Notebook: antibody Fv variants against the sigma factor SigA of Bacillaceae

One lysine stands among a crowd of acidic side chains on the face of SigA studied here. Around it lie a proline, a histidine and a few greasy patches, mostly on helices, so a binder has to meet both negative charge and hydrophobic surface. The target is RNA polymerase sigma factor SigA, possibly a single domain of it, and the binder is an antibody Fv. Both the structures and the effects on binding described below were computed by prediction models; none was measured at the bench.

Target sequence: MFDTEEFYLKEVEKNKHLMHYEKLLIVLSKSGYSKAKFKLGQARQELVISITLEYLGSGLSFIDLINEANLGLMRGIEEINKLSDNDELDEHLKPFIHLSLQKALSHLKKQ

Starting Fv, the first parent sequence: VH: EVQLLQSGAELVRPGALVKLSCKASGFTSTNYYIHWVKQRPEQGLEWFGWIYPKKGLIIYDPKFQGKASITADTSSNTAYLQLSSLTSEDTAVYYCAGGRVSGPDMQYWGQGTSVTVSS VL: DVLMTQTPLSLPVSLGDQASISCRSSQSFFSRLLSLLLEWYLQKPGQSPKLLIYKASNRASGVPDRFSGSGSGTDFTLKISRVEAEDLGVYYCFQRLAMQHTFGGGTKLEIK

This is the structural model for those sequences.
């Protein structure tokens, strides 16, 4: 029987090697290669996890938080052209992830 | 070089309200967090929230969410902590601590602001 | 609520001794990843806290190499290979976990 959280974490480990190609993935993503954008998202799951863990106990499950955080991550990657060559990727991505998480939690409280 | 400069000591009455400031300088962008940490006399450190001023994103420890209000003014690079309905339990030193979004969140610390609540 | 338990509460040493401080998180979920959120701070008497270690083992800028952090899962250790007078003070672990981010209770490193 699959544990959804365990399955997700195994996928993160499987894709960890993509972090070694981060600079290349950024360049290709800025050039419009959709596969590179998707792989950049796969490479940054430790960032997603670290931020998601800050929101545990918020009223959403870990997997629901991960899903919302990944929506934020991908929105940030879609705006990768706003990342200047001198800026760090984390400075660009973290605000998108936090915004998506807080938006989802704001909706939950309204209900 | 990054510096966090906090406002001066406060002596206030129970039930009052106080607003503390934390001015950030030396950050090369507005991509930084500011955290707030409380330390009662002879006691440990207690985290109660952060703000990302550029987007106005805020997290509170739920235990402090009626007591504390965290805000920021990006034009002056200043974060604020407002404490309301003060009691003797609020007598403490209040630190701000911050860091770049891409680095350790609490790399730099202010000098602390002493708040004393007395009748 | 997540608890960060530090031991010992007080650690008397002679200058030049090795010191070891332990920190345990009550959160067992995702223990492989908890090191990403684990930090160590020193507060010297009369001073603000200072970051020593982040992500369990990375020394912050300007921190001497006699400080080392280690650990995985829920158990973390800060070691000082040779204690100097400037190392005295209260050490705190911190974990940015859950909506209630938590400091440990502190370990006072002091002269025997």
């Amino acid at each position: 029987m699959f544990d959804t959280e365990e399955f997700y974490l195994k996928e993160v480990e499987k894709n960890k090697h993509l972090m070694h190609y981060e600079k290349l993935l950024i360049v290709l993503s800025k050039s419009g290669y959709s596969k590179a954008k998707f792989k950049l998202g796969q490479a940054r799951q430790e960032l997603v996890i670290s931020i998601t863990l800050e929101y545990l106990g918020s009223g959403l499950s870990f997997i629901d938080l991960i899903n919302e955080a990944n929506l934020g991550l991908m929105r940030g990657i879609e705006e990768i052209n706003k990342l200047s060559d001198n800026d760090e990727l984390d400075e660009h991505l973290k605000p998108f992830i936090h915004l998506s998480l807080q938006k989802a939690l704001s909706h939950l409280k309204k209900q | 070089e990054v510096q966090l400069l906090q406002s001066g000591a406060e002596l206030v009455r129970p039930g009052a309200l106080v607003k503390l400031s934390c001015k950030a300088s030396g950050f090369t962008s507005t991509n930084y967090y500011i955290h707030w940490v409380k330390q009662r006399p002879e006691q440990g450190l207690e985290w109660f929230g952060w703000i990302y001023p550029k987007k106005g994103l805020i997290i509170y420890d739920p235990k402090f969410q009626g007591k504390a209000s965290i805000t920021a003014d990006t034009s002056s690079n200043t974060a604020y902590l407002q404490l309301s309905s003060l009691t003797s339990e609020d007598t403490a030193v209040y630190y701000c601590a911050g860091g770049r979004v891409s680095g350790p969140d609490m790399q730099y610390w202010g000098q602390g602001t002493s708040v004393t609540v007395s009748s | 609520d997540v608890l960060m338990t530090q031991t010992p509460l007080s650690l008397p040493v002679s200058l030049g001794d090795q010191a070891s401080i332990s920190c345990r998180s009550s959160q067992s979920f995702f223990s492989r990843l908890l090191s990403l959120l684990l930090e160590w701070y020193l507060q010297k008497p009369g001073q603000s806290p200072k970051l020593l270690i982040y992500k369990a083992s990375n020394r912050a800028s300007g921190v001497p190499d006699r400080f080392s952090g280690s650990g995985s899962g829920t158990d973390f250790t800060l070691k000082i290979s040779r204690v100097e007078a400037e190392d005295l003070g209260v050490y705190y672990c911190f974990q940015r976990l859950a909506m209630q981010h938590t400091f440990g209770g502190g370990t006072k490193l002091e002269i025997k």

The prefixes H: and L: mark the binder's heavy and light chains; residues without a prefix belong to the target. Numbering runs sequentially along each chain, not by an antibody scheme. Each variant was compared with the parent sequence of the moment, which changed only when a variant was ranked better.

1. The first variant carried one mutation in CDR-H3, H:S102->D, and its predicted affinity decreased sharply. In the parent sequence H:S102 packed against E88 and E91, two acids of the target. With aspartate there, the model no longer placed the interface with any confidence, so the new contacts could not be read. A likely reason is charge: aspartate brings a negative group to a negative patch. The parent sequence was kept.

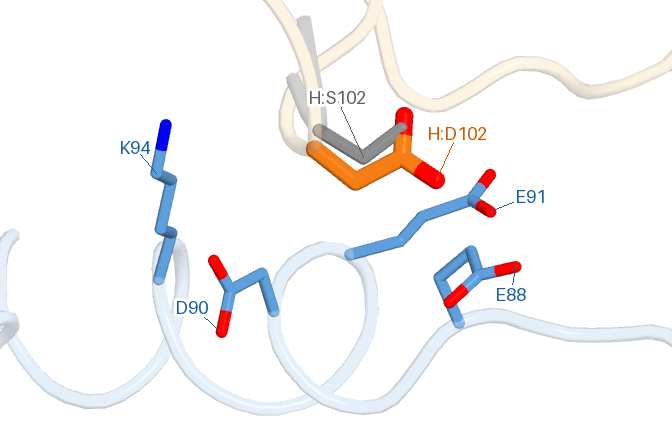
Close-up of H:S102->D near target E88, D90, E91 and K94, with the old side chain gray, the new one orange and the target blue. Throughout, dashed lines are the polar contacts of just the one model drawn; the text counts only contacts that most of the models share.

2. Three mutations came together next: H:N31->L in CDR-H1, with L:A98->S and L:M99->A in CDR-L3. By the score this variant was far inferior. H:N31 had made only slight contact with E91. L:A98 and L:M99 had paired through their backbones with L53 and E54, while their side chains packed on L56 and on Y55 and S58 respectively. The variant gave no trustworthy placement, so the contacts did not show which mutation did the harm. The parent sequence stayed.

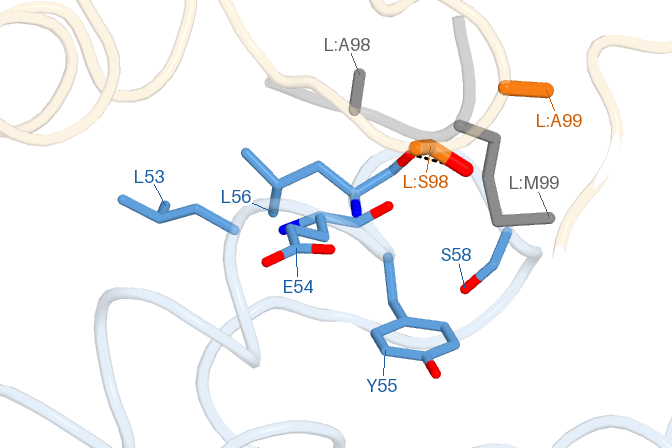
Close-up of L:A98->S and L:M99->A near target L53, E54, Y55, L56 and S58.

3. This variant combined L:F30->Y and L:R32->S in CDR-L1 with L:R96->P and L:A98->S in CDR-L3, and its predicted affinity was essentially unchanged. L:Y30 gained an H-bond to E5 and still packed on E5 and F62. Two salt bridges disappeared, L:R32 with E13 and L:R96 with E54, while L:S98 kept its backbone pairing with L53. H:W50 picked up an H-bond to E54. The new polar contacts may have offset the lost charge pairs. The parent sequence did not change.

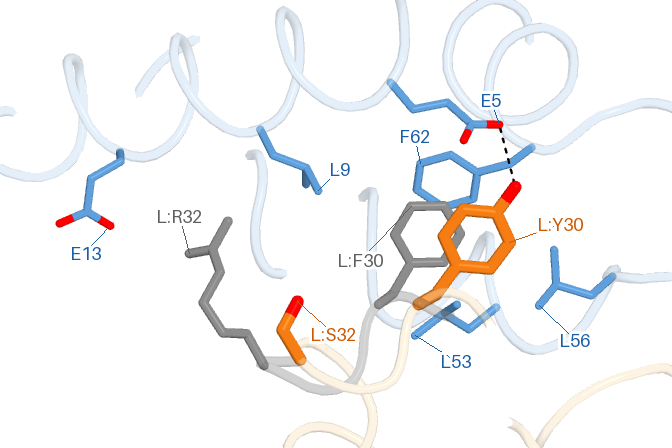
Close-up of L:F30->Y and L:R32->S near target E5, L9, E13, L53, L56 and F62.

4. With H:N31->I in CDR-H1, H:L57->W in CDR-H2 and L:R32->E in CDR-L1, the variant was predicted to impair binding severely. H:L57 had packed on H98, L99 and Q102, and L:R32 had held a salt bridge with E13. None of the three new side chains could be placed reliably. Turning L:R32 into an acid opposite an acidic target residue probably hurt, but the mutations were not separated. The parent sequence was retained.

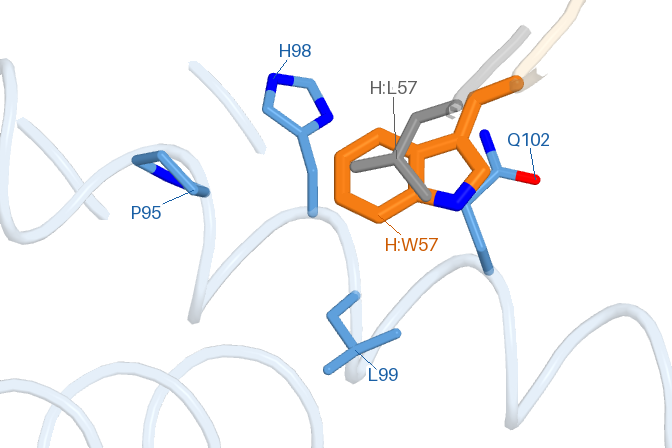
Close-up of H:L57->W near target P95, H98, L99 and Q102.

5. The next variant joined H:Y33->E in CDR-H1, H:I59->A in CDR-H2, and L:R96->K and L:M99->V in CDR-L3. It scored level with the parent sequence. H:Y33 lost its H-bond to H98, H:I59 its packing on target Y55, and L:R96 its salt bridge with E54. In return, H:N31 formed an H-bond to D87, and H:K55 and H:L57 packed on P95. L:V99 kept the backbone pairing with E54 and the packing on target Y55 and S58, perhaps because valine is also hydrophobic. Nothing was carried forward.

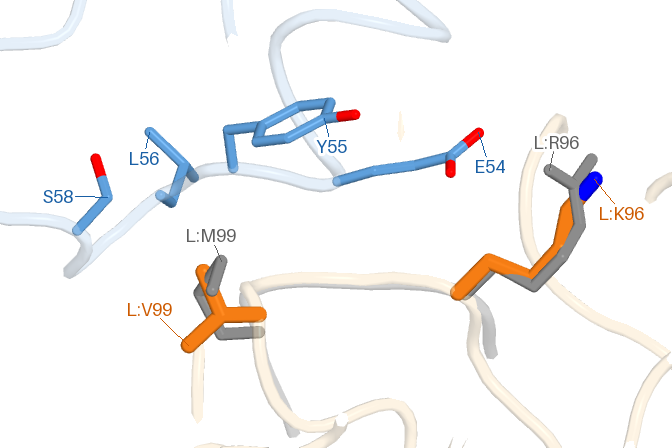
Close-up of L:M99->V and L:R96->K near target E54, Y55, L56 and S58.

6. A single mutation in CDR-L1, L:R32->L, caused a large drop in predicted affinity. The arginine had formed a salt bridge with E13; the leucine had no dependable placement. Swapping a positive side chain for a greasy one in acidic surroundings is a plausible cause. Loss of the salt bridge alone is not enough to explain it, since L:R32->S had been tolerated alongside other mutations. The parent sequence stood.

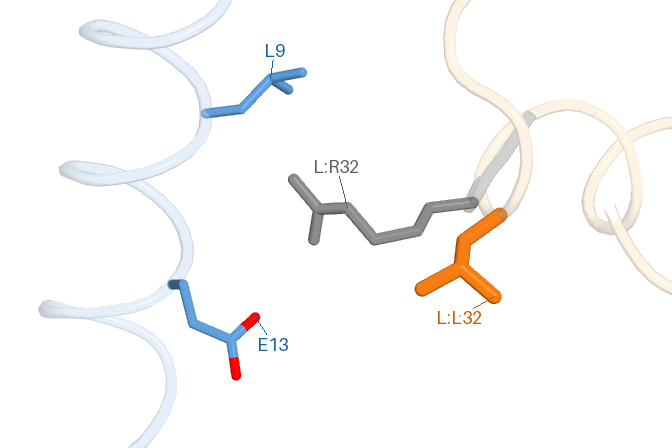
Close-up of L:R32->L near target L9 and E13.

7. L:F30->Y was then tried alone in CDR-L1, and its predicted affinity increased, making it the new parent sequence. The phenylalanine had packed on E5, L9, L53 and F62; the tyrosine packed on E5, L56 and F62. Nearby, L:R32 formed a salt bridge with D3 and a backbone H-bond to E5, and H:K55 packed on P95. Tyrosine probably suited this spot because it kept an aromatic ring for the greasy residues and added polarity beside E5.

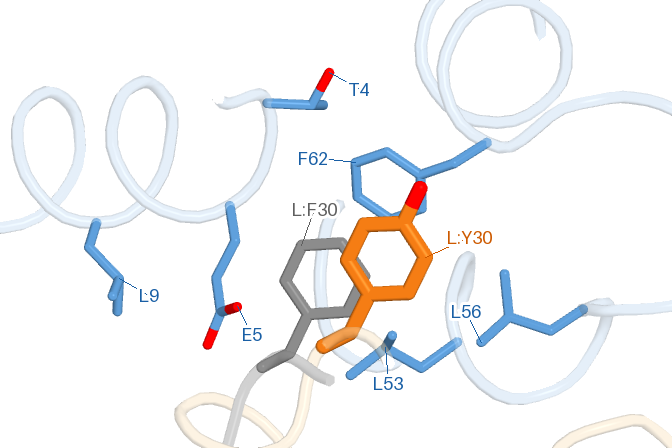
Close-up of L:F30->Y near target T4, E5, L9, L53, L56 and F62.

8. H:I58->L in CDR-H2 was the only mutation in this variant, and it made no real difference by the score. Isoleucine and leucine each made only marginal contact with Q102, and L:L33 lost its packing on E5. The two side chains are alike in size and greasiness, which probably explains the tie. The parent sequence was unchanged.

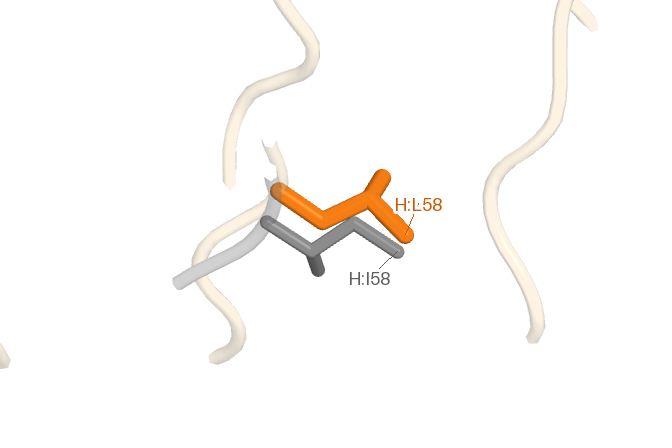
Close-up of H:I58->L, where no target residue is close enough to be drawn.

9. Another single mutation, L:F29->R in CDR-L1, left predicted affinity about where it was. L:F29 had no steady contact with the target, whereas L:R29 formed a salt bridge with E5. L:Y30 gained an H-bond to E5 and packing on L53, but L:R32 lost its salt bridge with D3 and its backbone H-bond to E5, and H:K55 left P95. The new charge pair was probably balanced by these losses. The parent sequence remained.

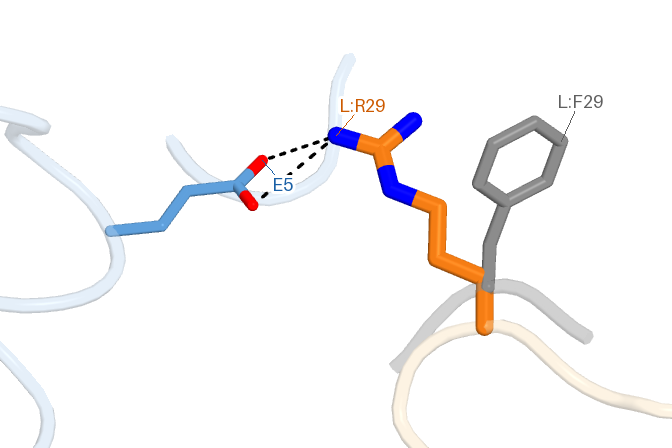
Close-up of L:F29->R near target E5.

10. H:Y52->F in CDR-H2 was combined with L:F29->R and L:L37->V in CDR-L1. The variant was superior by the score and became the parent sequence. H:F52 packed on P95 as the tyrosine had, and L:V37 packed on S50 and L53 as the leucine had. L:R29 again bridged to E5, and L:Y30 made an H-bond there too. L:F29->R had been neutral alone, so the gain probably depended on its partners or on the combination; the contacts did not say which.

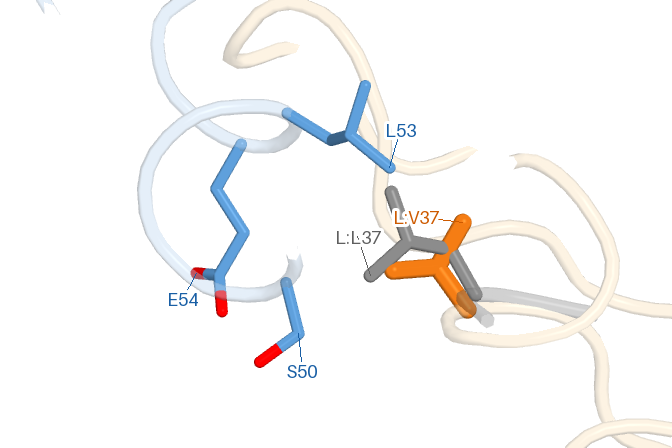
Close-up of L:L37->V near target S50, L53 and E54.

11. L:M99->A in CDR-L3, made alone, was neutral in predicted affinity. The methionine had paired with E54 through its backbone and packed on target Y55; the alanine only grazed E54 and L56. L:L97 gained packing on L56, which may have compensated for the smaller side chain. The parent sequence held.

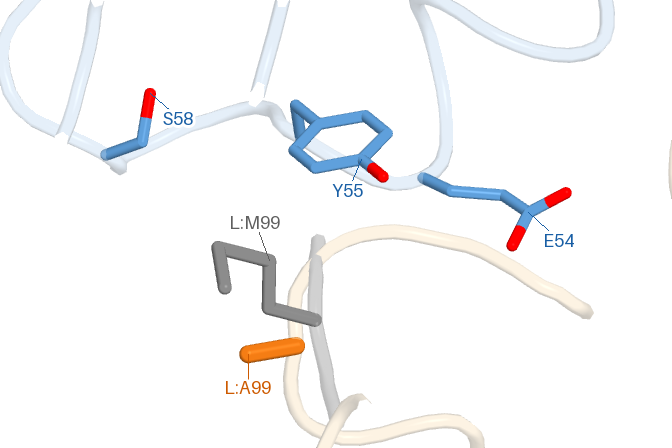
Close-up of L:M99->A near target E54, Y55 and S58.

12. Four mutations were joined here: H:F52->Y and H:I58->S in CDR-H2, H:S102->D in CDR-H3 and L:Y30->K in CDR-L1. Binding was predicted to be much weaker. H:Y52 still packed on P95, and H:S58 kept the backbone H-bond to Q102. H:D102, however, put like charge close to E88, and L:K30 lost the tyrosine's contacts with E5, L56 and F62. Repulsion at H:D102 is a probable contributor, in line with its earlier failure alone, though the other mutations may have added to the loss. The parent sequence was kept.

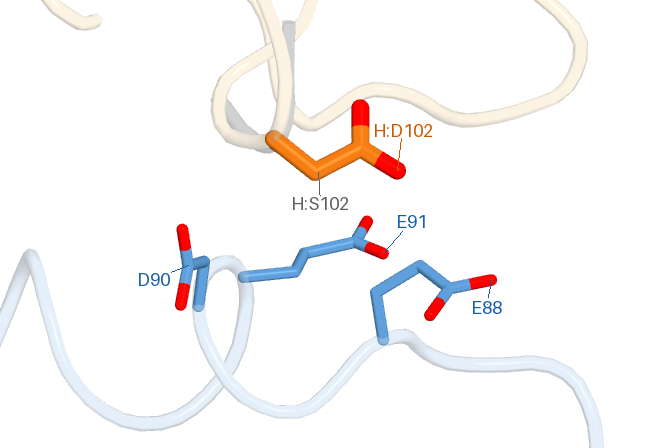
Close-up of H:S102->D near target E88, D90 and E91.

13. This variant held L:R29->Q, L:Y30->W and L:V37->I in CDR-L1 and L:R96->G in CDR-L3, and it was far inferior by the score. L:W30 still packed on E5, L56 and F62 but lost the H-bond to E5, and L:I37 packed as valine had. The salt bridges of L:R29 with E5 and L:R96 with E54 both vanished. Removing two positive charges from an acidic site may have contributed, but no single mutation can be blamed. The parent sequence stayed in place.

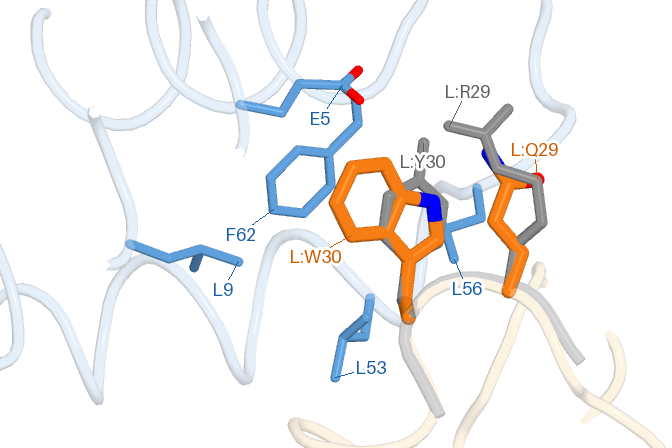
Close-up of L:Y30->W and L:R29->Q near target E5, L9, L53, L56 and F62.

14. H:S29->A in CDR-H1, H:L57->Q in CDR-H2, and L:R32->Y and L:L36->F in CDR-L1 were made together, with a large decrease in predicted affinity. H:L57 had packed on L99; H:Q57 instead packed on P95 and made an H-bond to its backbone. L:Y32 packed on L9, and L:F36 still packed on E46 and I49. These contacts do not explain so large a loss. The parent sequence went on unaltered.

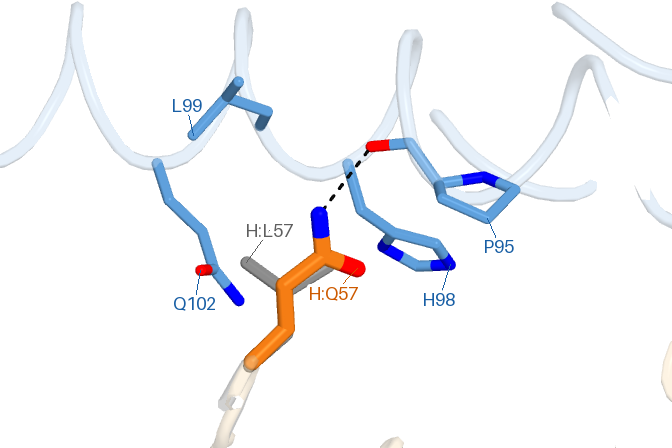
Close-up of H:L57->Q near target P95, H98, L99 and Q102.

15. H:K55->Y in CDR-H2 was combined with L:L97->V, L:A98->S and L:M99->A in CDR-L3. This variant was predicted to improve binding, and it became the parent sequence. H:Y55 packed on P95 as the lysine had, and H:L57 added packing on H98. L:S98 and L:A99 kept their backbone pairings with L53 and E54 but lost side-chain packing, and L:V97 touched L53 only lightly. An aromatic ring against proline may have helped, although the gain could not be assigned to one mutation.

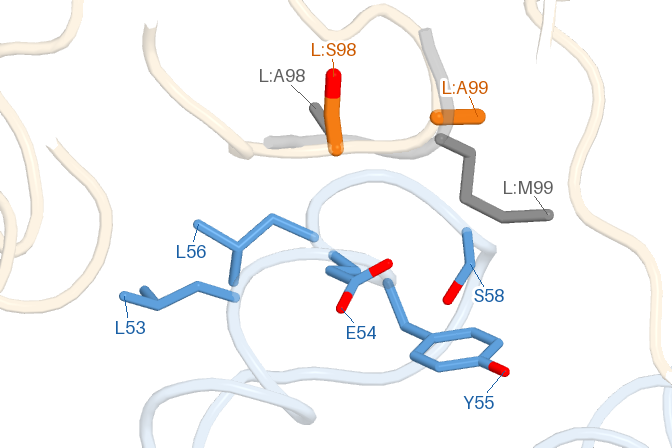
Close-up of L:A98->S and L:M99->A near target L53, E54, Y55, L56 and S58.

16. H:I58->V in CDR-H2, H:S102->N in CDR-H3, and L:Y30->P and L:V37->I in CDR-L1 formed one variant, whose predicted affinity decreased clearly. H:V58 kept its backbone H-bond to Q102, and L:I37 its packing on S50 and L53. H:N102 lost the serine's H-bond to E91 and packed only on E88. L:P30 still packed on E5, L56 and F62, but lost the H-bond to E5. These lost polar contacts may explain the decline, with the mutations again unseparated. The parent sequence was not replaced.

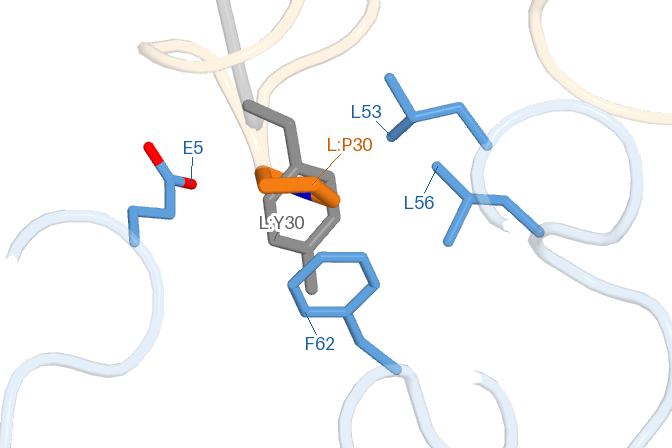
Close-up of L:Y30->P near target E5, L53, L56 and F62.

The best design overall was therefore the variant of paragraph 15, predicted to bind far better than the starting Fv. It carried H:Y52->F, H:K55->Y, L:F29->R, L:F30->Y, L:L37->V, L:L97->V, L:A98->S and L:M99->A.

Final Fv: VH: EVQLLQSGAELVRPGALVKLSCKASGFTSTNYYIHWVKQRPEQGLEWFGWIFPKYGLIIYDPKFQGKASITADTSSNTAYLQLSSLTSEDTAVYYCAGGRVSGPDMQYWGQGTSVTVSS VL: DVLMTQTPLSLPVSLGDQASISCRSSQSRYSRLLSLVLEWYLQKPGQSPKLLIYKASNRASGVPDRFSGSGSGTDFTLKISRVEAEDLGVYYCFQRVSAQHTFGGGTKLEIK

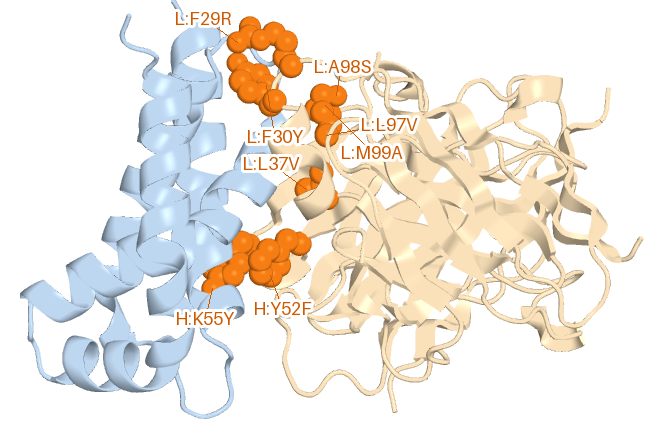
The whole final complex, target pale blue and binder pale orange, with the side chains that differ from the start as orange spheres.

What this target wants, as far as the predictions favor anything, is positive or neutral polar groups facing its acids and hydrophobic or aromatic groups on its greasy patches. In the heavy chain, H:R100 bridged to E91 and H:V101 met K94; neither was varied. Aromatic residues at H:52 and H:55 suited P95, and leucine at H:57 was the safest choice seen, since tryptophan and glutamine appeared only in losing combinations. H:102 favored a small, neutral serine: aspartate failed alone and in company, and asparagine came with a decline.

In the light chain, tyrosine at L:30 had the clearest support, having improved the prediction alone. Arginine at L:29 was neutral alone but part of a successful combination. Arginine was best kept at L:32, where leucine alone was very costly, though serine was once tolerated in company. L:96 looked more forgiving, and L:99 accepted alanine. The main things to avoid were acidic side chains facing E88 and E91, and greasy replacements for L:R32. Where mutations came only in groups, these preferences remain tentative.